# Changing a minibinder's interface with a Mycoplasmopsis felis protein

The target is the recombination protein O N-terminal domain-containing protein from Mycoplasmopsis felis.

Target sequence: MINGIVLEIHQTGENDFLVSFFTSNDLLTLYTQGLNKQTSKNRNNLQIGSIVEIEYFKARLKDKIGRMKKVNLLVNISLIDIKINLFVSDIVKLFKNINQKNHLYNEYLTHIKKINQDNVDLFLAYFYAQAHYLFWCPT

Starting binder sequence: DFVTEEEFNEIIDAFYSELPNLSDRKRPVVDIFVEQLHKIAKNKGITVETLKEFLELEKDFLNRL

This is the structural model for those sequences.
Amino acid sequence: MINGIVLEIHQTGENDFLVSFFTSNDLLTLYTQGLNKQTSKNRNNLQIGSIVEIEYFKARLKDKIGRMKKVNLLVNISLIDIKINLFVSDIVKLFKNINQKNHLYNEYLTHIKKINQDNVDLFLAYFYAQAHYLFWCPT
Amino acid sequence: DFVTEEEFNEIIDAFYSELPNLSDRKRPVVDIFVEQLHKIAKNKGITVETLKEFLELEKDFLNRL
């Protein structure tokens, strides 16, 4: 079980989905079925930009994708506000290419509840600076 | 309520004076962040309280780094 930020939900077939998560250790992509169904309990917990607790089965082979078991919502972010929606879109673009141990997950977790339409551009500037430290000052 | 240009410069000078020793790689990143804050302050305004809050976030991170 691990915690992560929901980055993307990609439908790969009629009932087949790949879900990408950003964690403090890496990017995690998991396979699941049935997110298009009204009865899907996971569907409502997989809001883009929200922080979730993830139960999953690891792939046995290096090149195989693990399988999502259960997702519980820890912190929700409302995307109704256009500025916050654009912020989350930019965060997804920033985080989806970071497949390494990082401090960015914890910074996002720390600040997500404080982000609003008035300070979202300040937080975006902050997160871009934090990412530069990761690339220019790797640990 | 919004920080003036003079207040911004005074707060930034104090911020830089309080930073830990920065490597050559970190200083340009700090400068980029400060410039982004300056642009936001000019374009829509930032309160003194908000400016200090975000500078303190950066300082706290730099002390952990």

All structures and binding effects here are computed predictions, not laboratory measurements.

## Design 1: K44R and E58D

With K44R and E58D, the binder ranks far lower than the starting sequence, which remains the parent. Binder Lys44, on helix 2, makes a salt bridge with target Asp121 and a hydrogen bond to the Asp118 backbone. Binder Glu58, on helix 3, hydrogen-bonds to target Gln130 and Tyr133. Both changes keep the charge but alter the reach, since arginine is longer and aspartate shorter. The variant cannot be placed reliably on the target, so its new contacts are unknown.

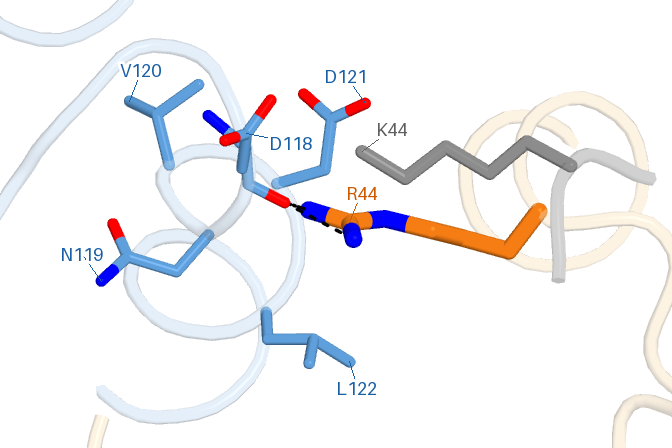
K44R is shown near target Asp118 and Asp121, with the old side chain gray, the new one orange and target residues blue. Dashes in these pictures mark polar contacts in a single prediction; the description keeps to bonds found in a majority of the models.

## Design 2: V29L and F54V

Computed binding drops sharply with V29L and F54V. In the parent sequence, Val29 on helix 2 nestles against target Ala129, His132 and Tyr133, while Phe54 on helix 3 covers target Leu122 and Phe123. No dependable complex emerges, but leucine may crowd the first site and valine may underfill the second. Staying hydrophobic does not guarantee a fit.

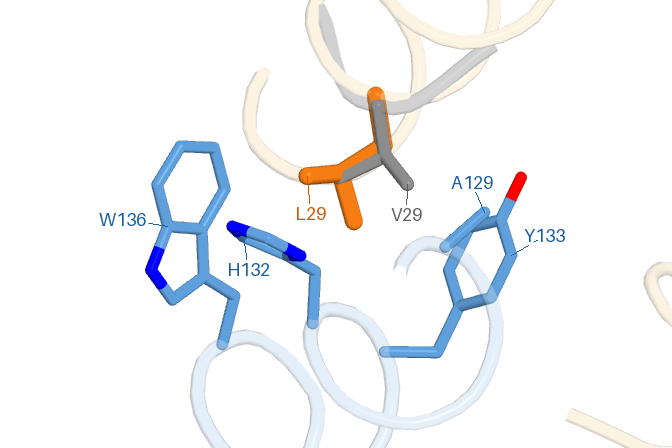
V29L is superimposed on the parent's pose beside target Ala129, His132 and Tyr133.

## Design 3: I40P and E58Q

Together, I40P and E58Q are predicted to destabilize the complex severely. Binder Ile40 rests against target Asp121 and Leu122 from within helix 2, where proline, lacking a backbone NH, could break the helix. Glutamine at binder position 58 removes a charge but can still form hydrogen bonds. Proline is the likelier cause on chemical grounds, though there is no trustworthy structure to check.

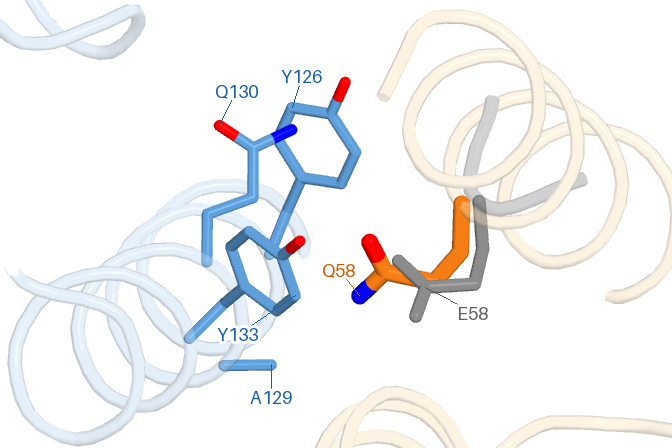
E58Q appears with target Tyr126, Gln130 and Tyr133.

## Design 4: V3M and V29M

Predicted affinity decreases greatly with V3M and V29M. Binder Val3 lies in a loop with no consistent target contact, so suspicion falls on Val29. A long methionine may not fit against target Ala129, His132 and Tyr133. However, the binding geometry is unresolved, and an effect of Met3 on the fold cannot be excluded.

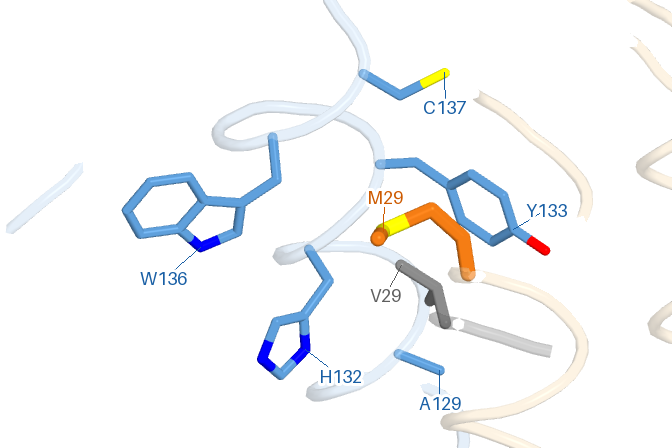
V29M is drawn among target Ala129, His132, Tyr133 and Trp136.

## Design 5: I46L and T50Q

With I46L and T50Q, the design ranks far higher and becomes the parent sequence. At binder loop position 46, leucine keeps isoleucine's contact with target Leu122. On binder helix 3, Thr50 only grazes that same residue, whereas the longer Gln50 lies against it and hydrogen-bonds to the backbone of target Asp118.

Binder Lys44 gives up its own bond to that backbone, and binder Ile32 gains contact with target Trp136. Glutamine plausibly helps because its methylenes cover a hydrophobic side chain while its amide reaches a polar partner, but Leu46 may contribute too.

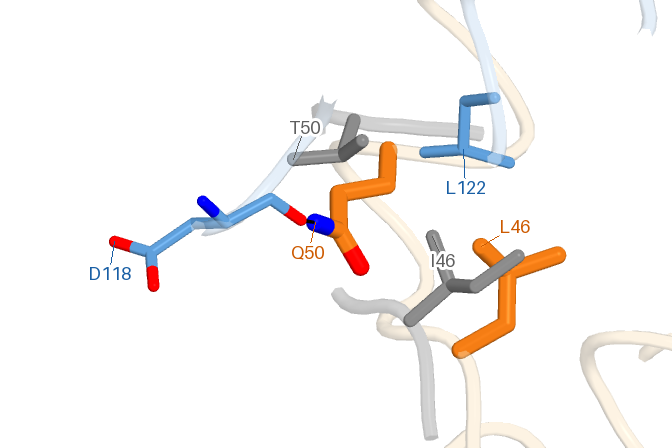
T50Q and I46L are shown with target Asp118 and Leu122.

## Design 6: F54Y and L62F

The pair F54Y and L62F is computed to be highly unfavorable against the new parent sequence. Binder Phe54 sits among target Leu122, Phe123 and Tyr126, where an added hydroxyl could be buried without a partner. Binder Leu62, on helix 3, touches target Tyr133, and a rigid ring may fit poorly there. Both ideas are tentative because the variant's placement is uncertain.

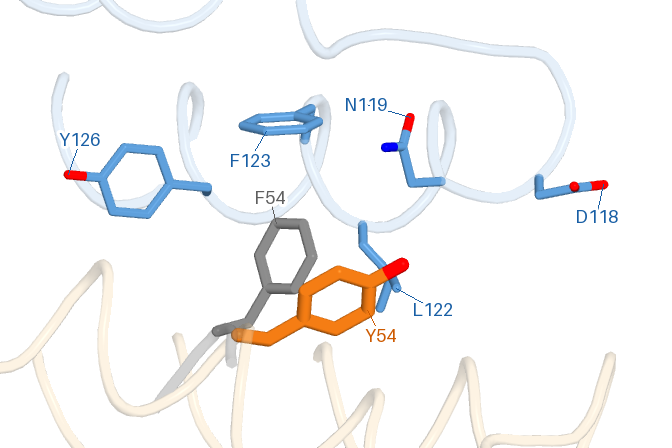
F54Y, overlaid on the parent's pose, is seen with target Leu122, Phe123 and Tyr126.

## Design 7: F33N and F61R

Introducing F33N and F61R sends computed binding far down. Phe33 on binder helix 2 lies over target Ala125, Tyr126 and Ala129, and Phe61 on binder helix 3 meets target His103, Gln130 and Tyr133. Trading these rings for a small amide and a charged chain probably strips hydrophobic surface from both helices. The prediction settles on no reliable arrangement.

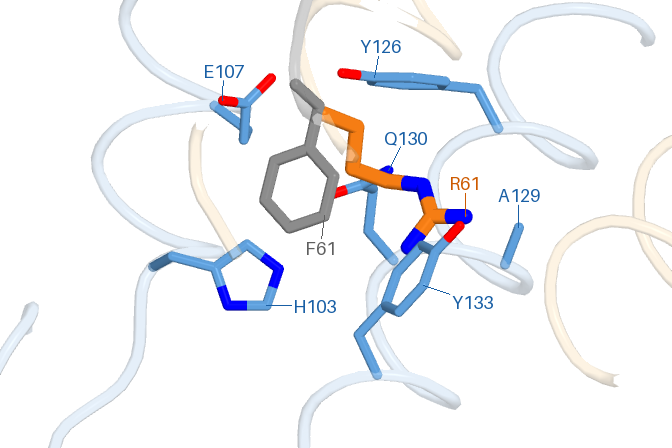
F61R is laid over the parent's pose near target His103, Glu107, Gln130 and Tyr133.

## Design 8: Q50W and R64H

This design, carrying Q50W and R64H, ranks much lower. Tryptophan is unlikely to reproduce the bond from binder Gln50 to the target Asp118 backbone. Histidine, shorter and mostly neutral, is a poor substitute in the salt bridge between Arg64 on binder helix 3 and target Glu107. Without a credible model of the complex, neither loss is confirmed.

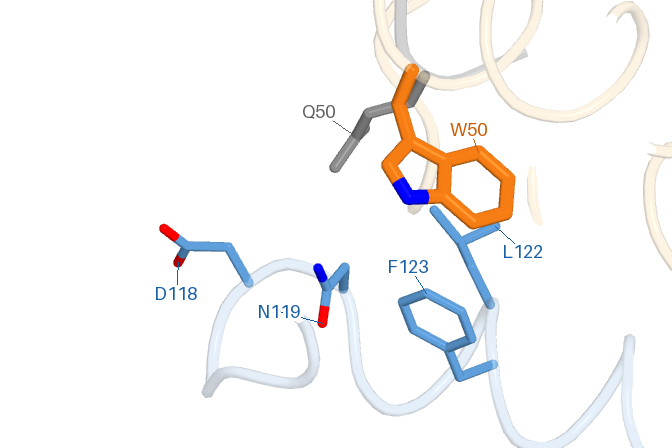
Q50W is placed on the parent's pose alongside target Asp118, Asn119 and Leu122.

## Design 9: I32Y and R64Y

A large decrease in predicted affinity follows I32Y and R64Y. In the parent sequence, Ile32 on helix 2 touches target Trp136, and tyrosine may be too bulky there. At binder position 64, tyrosine cannot supply a positive charge for target Glu107. Where either new ring would sit is unclear.

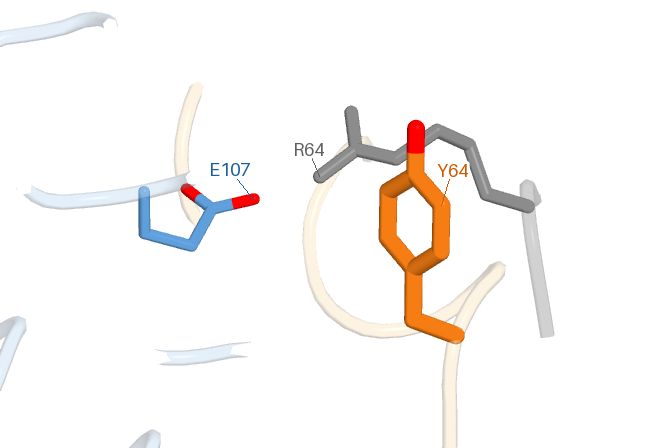
R64Y is superimposed on the parent's pose with target Glu107.

## Design 10: Q36E and L62F

Q36E combined with L62F is predicted to destabilize the complex strongly. Gln36 on binder helix 2 contacts target Ala125, whose methyl group offers nothing to offset a glutamate's charge. L62F, beside target Tyr133, also appears in design 6 and could be a shared liability. It is never tested alone, and again the bound geometry is undetermined.

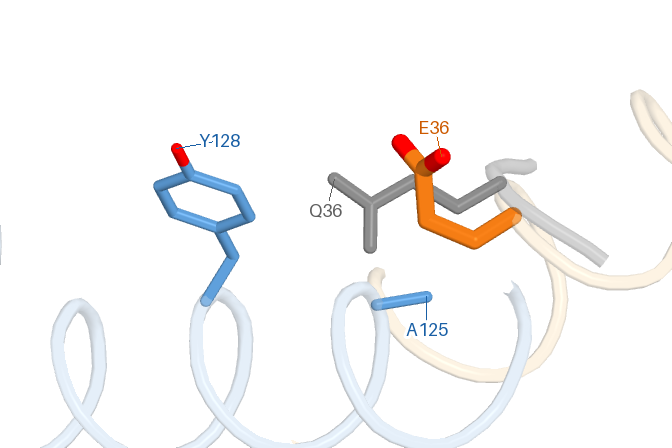
Q36E is shown next to target Ala125 and Tyr128.

## Design 11: Q36K and L62V

Computed binding goes down steeply with Q36K and L62V. Binder Lys36 keeps glutamine's contact with target Ala125. The shorter Val62, however, hardly reaches target Tyr133, and binder Lys26 loses touch with that ring as well. Reduced coverage of the tyrosine is one plausible explanation, and the new charge at position 36 is another.

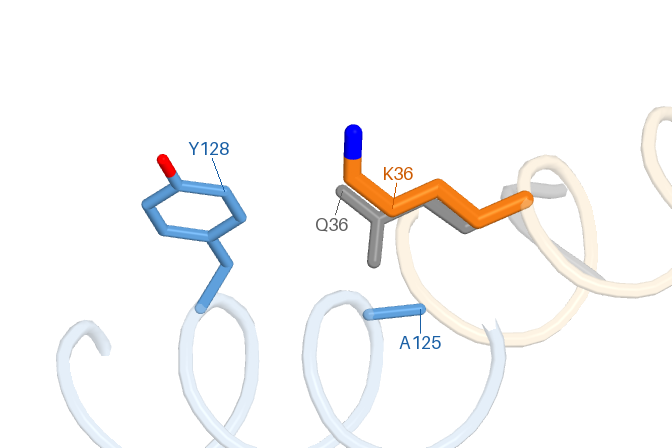
Q36K appears beside target Ala125 and Tyr128.

## Design 12: F33Y and L62W

The changes F33Y and L62W are computed to be very unfavorable. Both add bulk: a hydroxyl where binder Phe33 meets target Ala125, Tyr126 and Ala129, and an indole where binder Leu62 meets target Tyr133. Crowding is a reasonable guess, although no well-defined complex is available to show it.

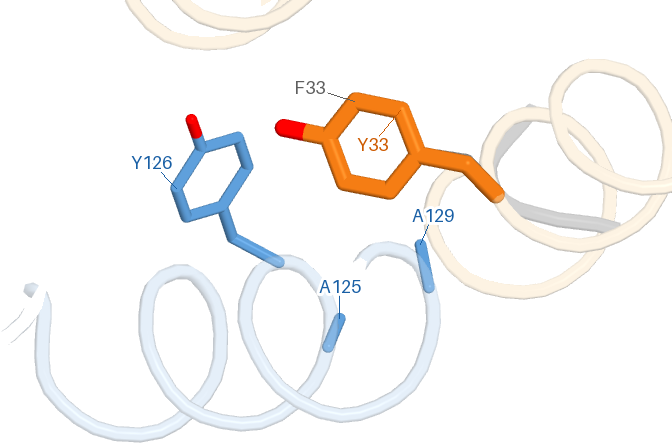
F33Y is drawn with target Ala125, Tyr126 and Ala129.

## Design 13: E58M and L65Q

Predicted affinity increases with E58M and L65Q, and both changes enter the parent sequence. Binder Met58 gives up glutamate's hydrogen bonds to target Gln130 and Tyr133 and instead lies against target Tyr126. At the binder's C terminus, Gln65 touches target Tyr133, where Leu65 had no lasting contact.

The surroundings shift too. Binder Arg25 gains contact with target Tyr133 and Trp136, plus a hydrogen bond to the Tyr133 backbone. Binder Lys26 and Leu62 leave target Tyr133, and binder Ile32 leaves target Trp136. Glutamate's hydrogen bonds thus appear dispensable. Flexible, nonpolar methionine may suit this aromatic surface better than the aspartate or glutamine tried earlier, though its effect is not isolated.

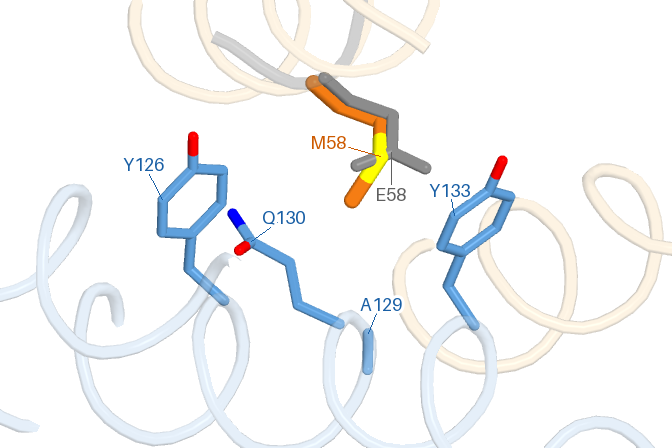
E58M is shown among target Tyr126, Gln130 and Tyr133.

## Design 14: F33H and Q36S

With F33H and Q36S, the design ranks about level with the parent sequence, which is retained. Binder His33 keeps contact with target Tyr126 and Ala129 but not Ala125, which binder Ser36 only brushes. Binder Phe54 also loses contact with target Asn119. These losses do not explain the even result. Perhaps histidine preserves enough of a flat ring, which asparagine lacks, without tyrosine's extra length.

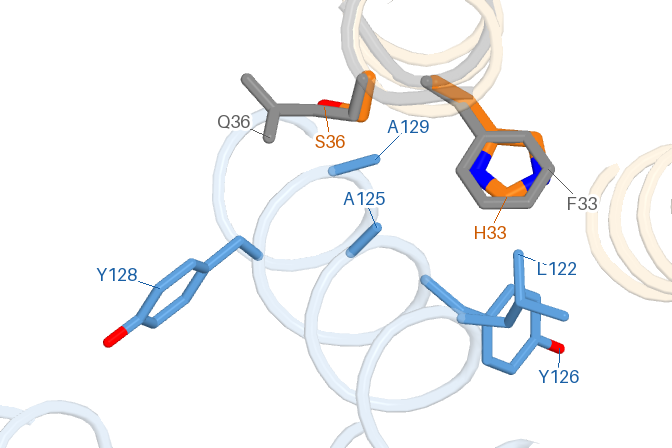
F33H and Q36S appear with target Ala125, Tyr126 and Ala129.

## Design 15: V29I and Q65L

V29I and Q65L leave computed binding essentially unchanged, and neither is adopted. Binder Ile29 holds target Ala129 and Tyr133 but loses His132. Binder Leu65 touches target Tyr133 as glutamine does, while binder Phe61 trades that tyrosine for target Glu107.

Isoleucine shares valine's beta branch, which may be why it is tolerated when designs with leucine or methionine there fare poorly. The return to Leu65 also hints that Met58 matters more in design 13, although V29I could mask a cost.

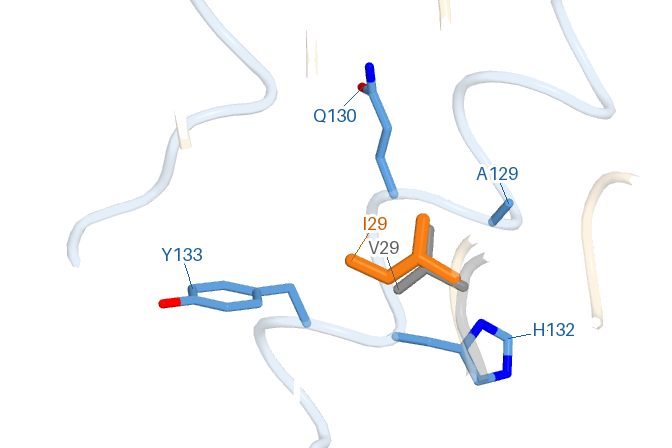
V29I is seen beside target Ala129, His132 and Tyr133.

## Design 16: R25K and L37Q

Making R25K and L37Q decreases predicted affinity by a wide margin. In a binder loop, Arg25 lies against target Tyr133 and Trp136 and bonds to the Tyr133 backbone. Lysine keeps the charge but lacks the flat guanidinium that suits aromatic neighbors. Leu37 on binder helix 2 only skims target Leu122, so glutamine there might instead disturb the binder's own core. The modelled complex is too uncertain to separate these possibilities.

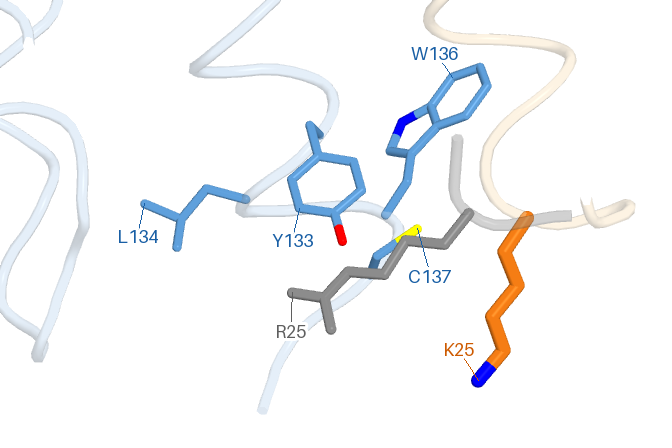
R25K is drawn near target Tyr133 and Trp136.

## Design 17: V29A and R64P

The design with V29A and R64P ranks lower, so the parent sequence stands. Binder Ala29 still reaches target Tyr133 but no longer Ala129 or His132. Binder Pro64 loses the salt bridge to target Glu107 and may fray the end of helix 3. Elsewhere, binder Ile32 loses target Ala129, and binder Gln65 leaves target Tyr133 as binder Lys26 regains it. Either change could account for the decline.

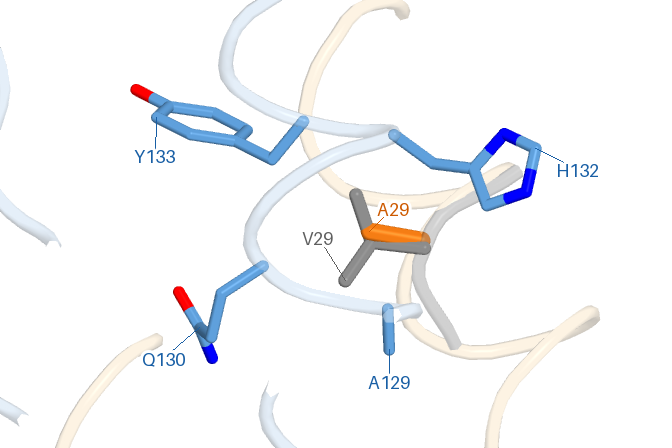
V29A is shown with target Ala129, His132 and Tyr133.

## The best sequence and what the target wants

Design 13 is the best overall. It carries I46L, T50Q, E58M and L65Q and ranks far higher than the start, with a confidently predicted interface.

Final binder sequence: DFVTEEEFNEIIDAFYSELPNLSDRKRPVVDIFVEQLHKIAKNKGLTVEQLKEFLELMKDFLNRQ

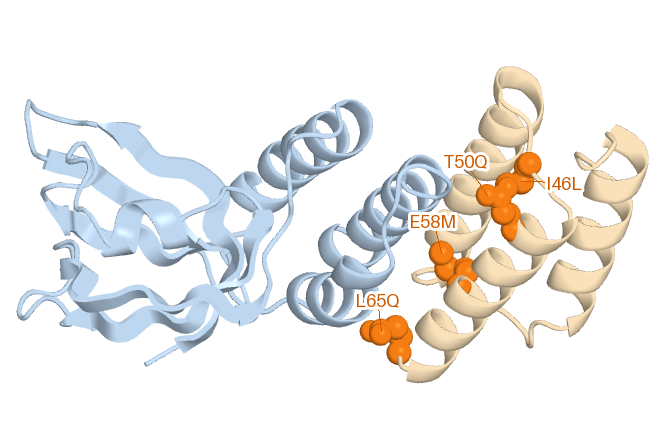
The whole final complex shows the target in pale blue and the binder in pale orange, with side chains that differ from the start as orange spheres.

The predictions favor a mostly hydrophobic face on binder helices 2 and 3, covering the target from Leu122 to Tyr133. On the binder, that means a beta-branched residue at 29, a compact ring at 33, and phenylalanines at 54 and 61, supported by nonpolar Ile32, Ile40, Leu46 and Leu57. Methionine at 58 appears well suited to target Tyr126.

Around that face, the predictions favor long polar side chains. Binder Gln50 reaches the target Asp118 backbone, binder Lys44 and Arg64 pair with target Asp121 and Glu107 respectively, and binder Arg25 engages target Tyr133 and Trp136. Binder position 36 seems to accept neutral glutamine or serine, and position 65 either glutamine or leucine.

Lower-ranking designs suggest avoiding helical prolines, tyrosine at binder positions 33 or 54, charge at 36, and replacement of Leu62 or Arg64. Even lysine and arginine should not be assumed interchangeable. Because every design pairs two changes, these preferences for individual positions remain inferences.